# Side-chain replacements in a nanobody against TnpV

The target is the TnpV protein from Actinomycetes: MNPYGTRMREHYAKHRATELAAIADPESFFEELGLQIEAEIDTLADQIAGPSDPSEGYLERVGRLTEARTTAESEVLRQHMRPGLTTPPNT

The starting nanobody, numbered sequentially along its chain: QLQLVESGGGLVQAGGSMRLSCAASGFHFGILLGWHRQAPGKQRELVAYILIGYTNYDDSVKGRFTISRDNTKNTVYLQMNSLKVEDTAVYYCAALRNLRGEKEMYWGQGTQVTVSS

Structure prediction before any mutation:
């Protein structure tokens, strides 16, 4: 299970315990949710970073990509932890 | 299998409004949904995208277009207000996933939007 799946299981245990109790296979559920969150973060980070700039130096590129990922991670996790926002659609 | 089905296009007068819908089926997770458009003789360009509740817009449509998503379904909407002749294009629904550097892009067949003066 990736760290996002672990983080979401902890979130459910603290804030959505009734929903957690209703999940037949929690290990599989959070493993799948963790993969979904990772893909969402990767996707959003790519969109925030934008296209490569050939005039950009290596350290500038690393900084831009790192900030994009940090921003994407924060936003995606915020969206999944919002009150009233349900789990992703079933598979 | 994996499908994107657009609807809602057509002819509208400048200053008018139109709403596009895109039903996404067969997707499982990690999908950014959005709208692109292609005017005659132009490259396809991003109009707006949504991931969960996070939205982004091209500058040319900010304040006029609104993207939204049905929380219970993979259906995305584009509400287009204050339409201009320059908005005339084929509008494509798109689904994007990028996981560990593997980028996947899926396209609908497109719907024509024509704005007359």
């Amino acid at each position: 299970m990736n760290p996002y799946g672990t983080r979401m299981r902890e979130h459910y245990a603290k804030h959505r315990a009734t929903e957690l109790a209703a999940i037949a296979d929690p290990e599989s559920f959070f493993e799948e949710l963790g993969l979904q969150i990772e893909a969402e973060i990767d996707t959003l980070a790519d969109q925030i970073a934008g296209p490569s700039d050939p005039s950009e130096g290596y350290l500038e590129r690393v900084g831009r990509l790192t900030e994009a990922r940090t921003t994407a991670e924060s936003e995606v996790l915020r969206q999944h932890m919002r009150p009233g926002l349900t789990t992703p659609p079933n598979t | 299998q994996l499908q994107l089905v657009e609807s809602g296009g057509g002819l509208v007068q400048a200053g008018g409004s139109m709403r596009l819908s895109c039903a996404a089926s067969g997707f499982h997770f990690g999908i950014l949904l959005g709208w692109h458009r292609q005017a005659p003789g132009k490259q396809r360009e991003l109009v707006a995208y949504i991931l969960i509740g996070y939205t982004n817009y091209d500058d040319s449509v900010k304040g006029r277009f609104t993207i939204s998503r049905d929380n219970t379904k993979n259906t995305v909407y584009l509400q287009m207000n204050s339409l201009k002749v320059e908005d005339t294009a084929v509008y494509y629904c798109a689904a994007l996933r990028n996981l560990r550097g593997e980028k996947e892009m899926y396209w609908g067949q497109g719907t024509q939007v024509t704005v007359s003066s």

All structures and binding outcomes here are computed predictions, not measurements.

## 1. Y49K/I52A/N98I

Computationally, the binder carrying Y49K/I52A/N98I binds less well than the starting design, which remains the current lead. In the binder's CDR2, Y49 grazes target L44 and Q47, while I52 rests against target E40, Q79 and H80. In CDR3, N98 lies against target T43 and makes a backbone hydrogen bond to it. The variant cannot be placed reliably on the target, and the loss cannot be assigned to any one replacement.

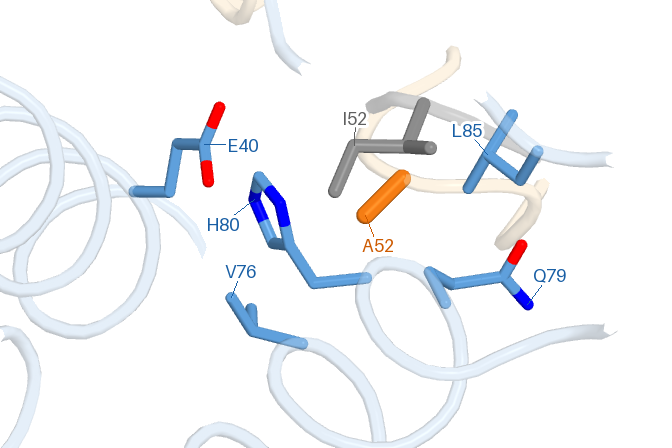
I52A laid onto the earlier pose, with the old side chain gray, the new one orange, and target E40, V76, Q79 and H80 blue. Each close-up shows one of several predicted models, with close polar atoms joined by dashes; the text goes by what most predictions agree on, which may be fewer bonds.

## 2. F29P

Should F29P be adopted, the target is predicted to be held far more weakly. Binder F29, in CDR1, leans on target Q36, and with proline no dependable complex emerges. Proline removes the aromatic ring and restricts the backbone, either of which may be costly in this particular sequence background.

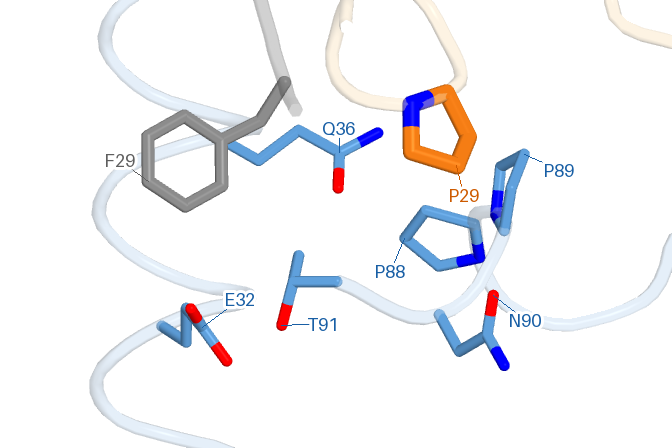
F29P laid onto the earlier pose, near target E32, Q36 and P88 to T91.

## 3. N98G

If N98G is tested, it is expected to come out far behind the current lead. Glycine could in principle keep the backbone hydrogen bond to target T43, but it has no side chain to rest on that residue and makes loops more flexible. Either effect might explain why the model finds no settled binding arrangement.

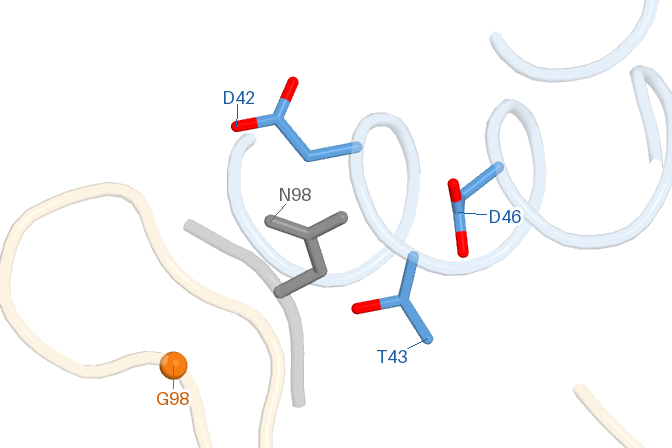
N98G laid onto the earlier pose, beside target D42, T43 and D46.

## 4. G30E/Y49F/L51V

Note that G30E/Y49F/L51V greatly weakens predicted affinity. Binder G30 brushes target Q36, A39, E40 and T43, so glutamate could bring crowding and charge repulsion. Binder Y49 loses its hydroxyl, and valine shortens the reach of binder L51 toward target E40 and L44. The new contacts are uncertain, and these possible causes cannot be separated here.

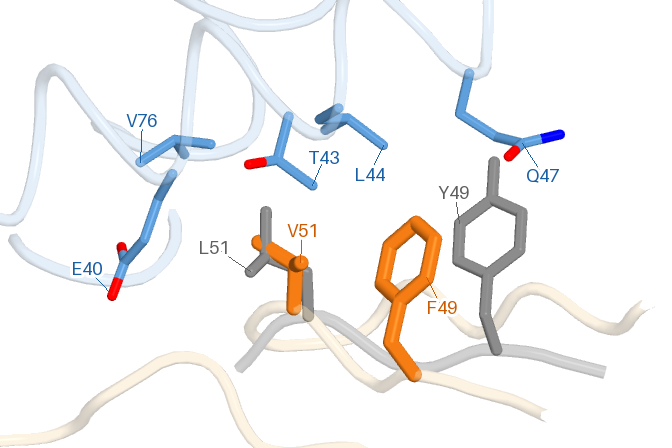
L51V and Y49F, with target E40, T43, L44, Q47 and V76.

## 5. Y54I

Against the target, Y54I makes for a far better predicted binder. In CDR2, the tyrosine touches target L44 and E75, whereas isoleucine settles against target E75, V76 and Q79. Elsewhere, binder Y49 now presses on target L44, and binder F29 reaches target A39.

A compact, branched hydrocarbon probably fits this helical surface better than a long aromatic side chain. Although glutamate and glutamine have polar tips, their carbon stems can join a valine in forming a nonpolar patch. This design becomes the current lead.

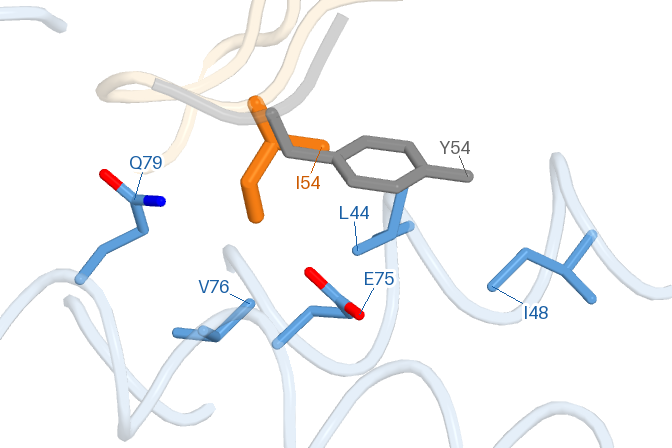
Y54I, with target L44, I48, E75, V76 and Q79.

## 6. F27H/F29P/M105K

For predicted binding, F27H/F29P/M105K is beneficial, and all three replacements join Y54I in the current lead. Binder positions 27 in CDR1 and 105 in CDR3 make no lasting contact with the target, before or after. Binder F29 spans target L35, Q36 and A39, while P29 keeps only Q36. Binder L96 also loses its contacts with target T43 and Q47.

These losses do not explain the gain. F29P alone is strongly unfavorable in design 2, so its effect apparently depends on the surrounding sequence, which now differs at positions 27, 54 and 105.

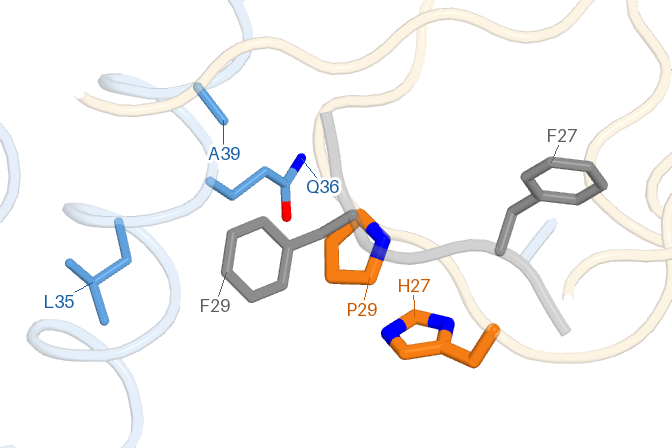
F29P and F27H, with target L35, Q36 and A39.

## 7. L32V/N98I/L99I

Computationally, the binder carrying L32V/N98I/L99I compares very unfavorably with the current lead. Binder L32, in CDR1, covers target T43 and Q47. In CDR3, N98 meets target D42 and T43, and L99 meets target E38 and A39. All three new side chains branch close to the backbone, which may fit poorly along this target helix, but there is no trustworthy bound structure to show it.

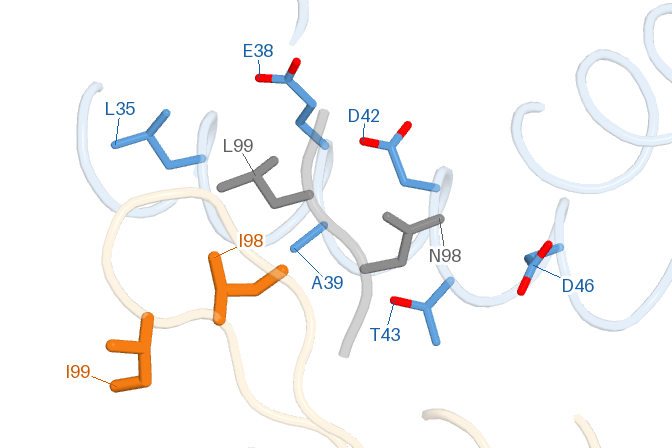
N98I and L99I laid onto the earlier pose, with target E38, A39, D42, T43 and D46.

## 8. P29S

Should P29S be adopted, the target is expected to be held about equally tightly. Serine touches target Q36 just as proline does, and binder N98 gains a hydrogen bond to the backbone of target D42 without evident benefit. Proline's rigidity therefore seems unnecessary in this background. The current lead keeps P29.

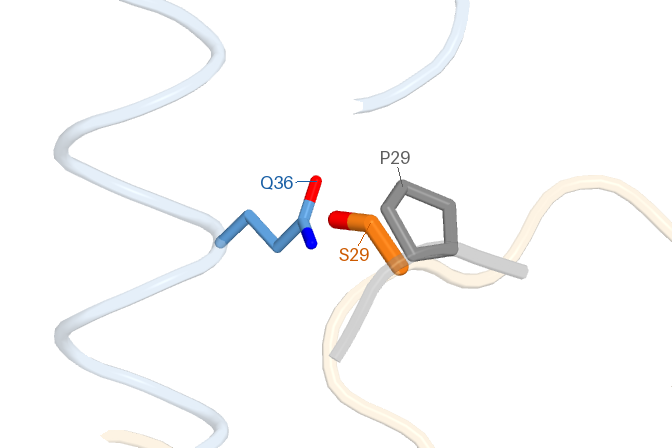
P29S, beside target Q36.

## 9. P29Q/L51Y/R100N

If P29Q/L51Y/R100N is tested, the prediction is that it falls far behind the current lead. Binder R100, in CDR3, forms a salt bridge with target E38 and a backbone hydrogen bond to target D42, and neutral asparagine cannot keep the charge pairing. Tyrosine may also be too bulky where binder L51 meets target E40 and L44, while glutamine lengthens the side chain facing target Q36. The variant's placement is unresolved, and no single replacement can be blamed.

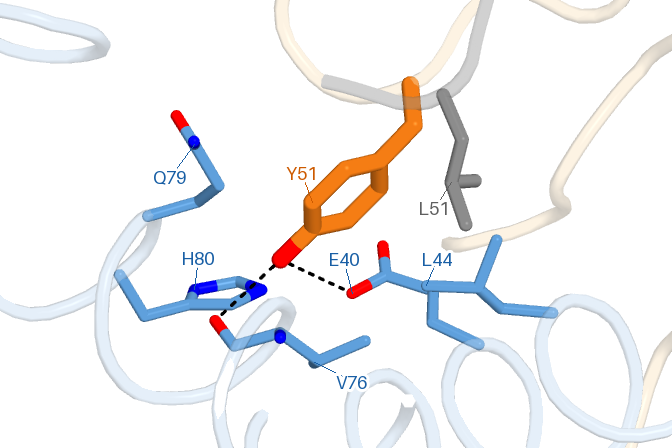
L51Y, with target E40, L44, V76, Q79 and H80.

## 10. Y49F

Note that Y49F alone sharply weakens computed affinity. In the current lead, binder Y49 lies against target L44 and Q47. Phenylalanine keeps the ring and removes only the hydroxyl, yet no convincing complex results. The hydroxyl may suit the polar surroundings of target Q47, although no hydrogen bond is identified and the contacts do not explain so large a loss.

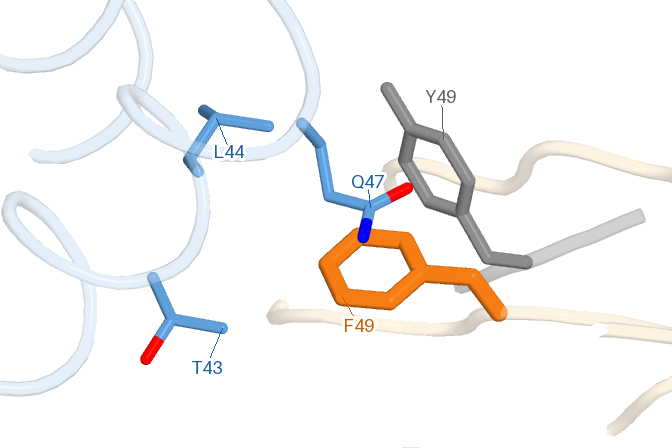
Y49F, with target T43, L44 and Q47.

## 11. Y49I

Against the target, Y49I makes for a far worse binder in the model, with no well-defined bound position. Isoleucine offers target L44 and Q47 neither a flat ring nor a polar tip. Together with Y49F, this suggests that hydrophobicity alone is insufficient here. The same tyrosine-to-isoleucine exchange is favorable at binder position 54, so its value depends on the site.

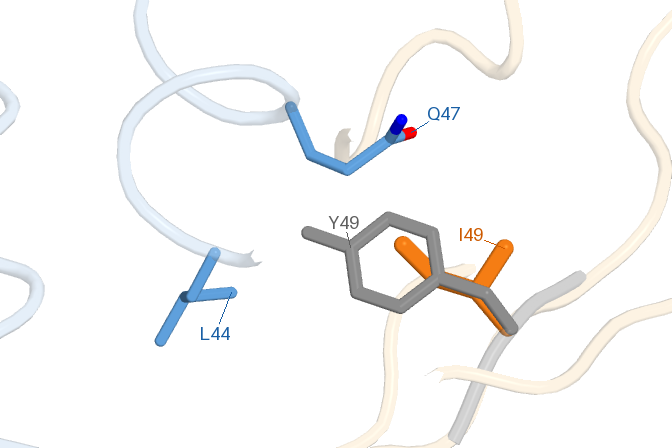
Y49I laid onto the earlier pose, beside target L44 and Q47.

## 12. N98I

For modelled binding, N98I is strongly detrimental. Binder N98 fits against target D42 and T43, with its backbone bonded to T43, whereas the isoleucine variant cannot be positioned with confidence. Since glycine also fares badly, the site probably needs a small polar side chain. This replacement could account for much of the loss in design 7, though that does not clear the other two.

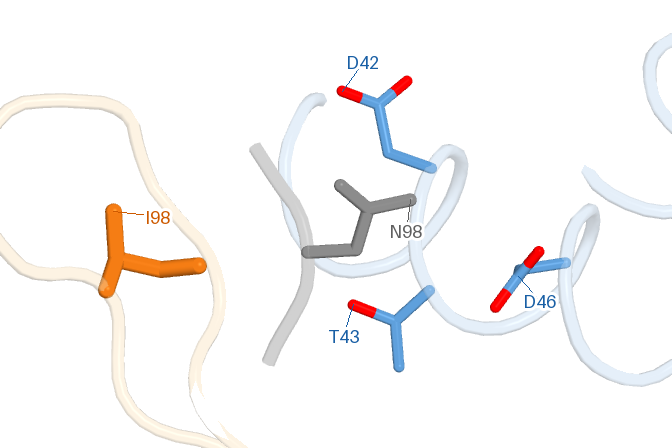
N98I laid onto the earlier pose, with target D42, T43 and D46.

## 13. Y49K/I52V/N98I

Computationally, the binder carrying Y49K/I52V/N98I binds much less well than the current lead. Lysine replaces the ring lying on target L44 and Q47 with a flexible, charged chain, and valine trims the side chain facing target E40, Q79 and H80. The new interface is undetermined. Because N98I is already very costly alone, this design says little about the other two replacements.

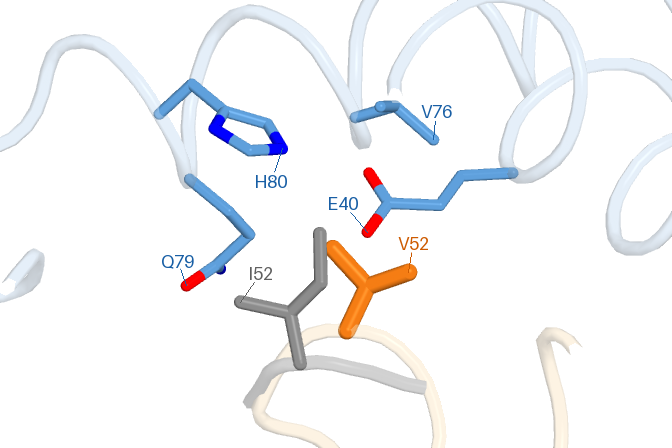
I52V, with target E40, V76, Q79 and H80.

## 14. I54K

Should I54K be adopted, the predicted hold on the target becomes far weaker. In the current lead, binder I54 nestles among target L44, E75, V76 and Q79. Lysine might look like a partner for E75, but the model gives it no reliable binding geometry. With isoleucine outperforming both tyrosine and lysine, a compact nonpolar fit appears to matter more than a possible charge pair.

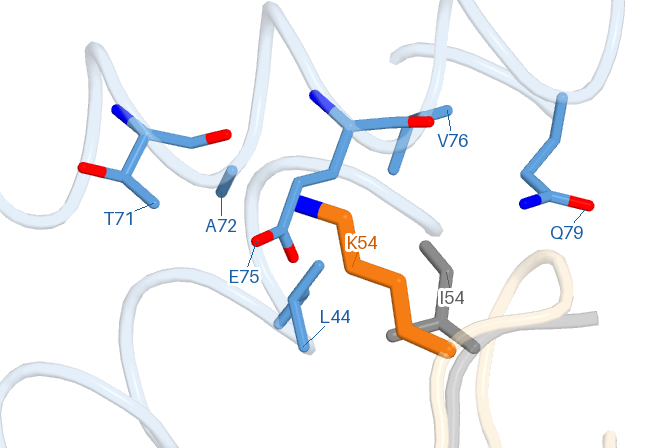
I54K laid onto the earlier pose, with target L44, E75, V76 and Q79.

## 15. I52K

If I52K is tested, it is expected to trail the current lead by a wide margin. Lysine keeps the isoleucine's contacts with target E40 and H80 but loses Q79, and no salt bridge to E40 appears. Neighboring binder L51 also comes away from target L44. The likely cost is disturbed CDR2 packing with no charge pairing to compensate.

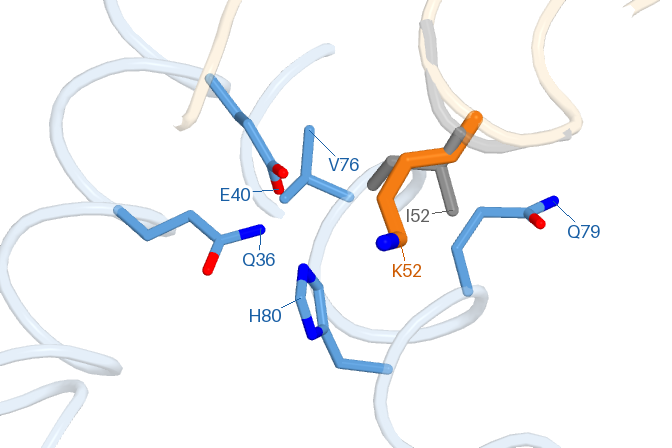
I52K, with target Q36, E40, V76, Q79 and H80.

## 16. I31Y

Note that I31Y improves predicted affinity, so it enters the current lead. Neither side chain at this CDR1 position contacts the target consistently, and the differences appear in CDR3. Binder R97 gains contact with target A39. Binder N98 gives up its packing against target T43, while keeping the backbone bond, and adds hydrogen bonds to target D46 and the backbone of target D42. Tyrosine may therefore act indirectly, by influencing how the loops sit.

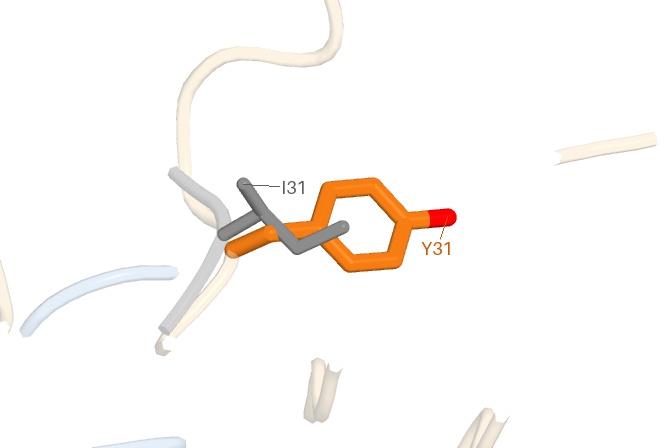
I31Y, with no target residue close enough to be drawn.

## What the predictions favor against TnpV

The best design overall is design 16, which carries F27H/F29P/I31Y/Y54I/M105K. Its interface is modelled confidently, and it is predicted to bind far better than the start.

Its sequence: QLQLVESGGGLVQAGGSMRLSCAASGHHPGYLLGWHRQAPGKQRELVAYILIGITNYDDSVKGRFTISRDNTKNTVYLQMNSLKVEDTAVYYCAALRNLRGEKEKYWGQGTQVTVSS

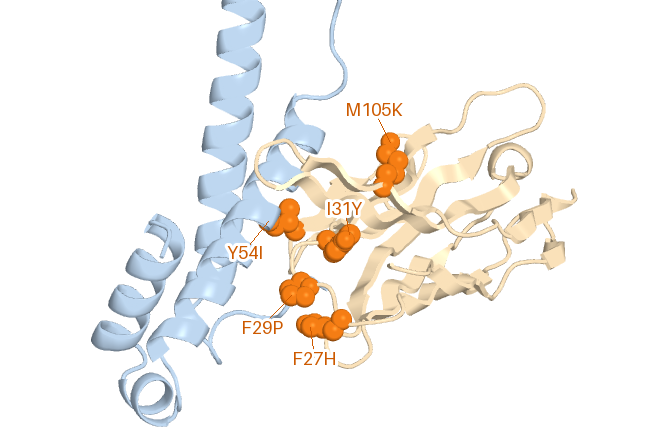
The whole final complex, with the target pale blue, the binder pale orange and the side chains that differ from the start as orange spheres.

In CDR2, the predictions favor aliphatic side chains at binder positions 51, 52 and 54, covering target E40, L44, E75, V76, Q79 and H80, with isoleucine at 54 the best-supported choice. Binder G53 adds a backbone hydrogen bond to target Q79, and position 49 favors tyrosine against target L44 and Q47.

In CDR3, they favor asparagine at 98 for hydrogen bonding along target D42, T43 and D46. Binder R97 and L99 cover target A39, while the positive R100 and K103 pair with target E38 and D46, although none of these four is varied alone. In CDR1, L32 lies on target T43 and Q47, tyrosine is preferred to isoleucine at 31, and proline or serine serves at 29 in the later background.

The replacements to avoid are lysine at 52 or 54 despite the nearby target glutamates, phenylalanine or isoleucine at 49, and glycine or isoleucine at 98.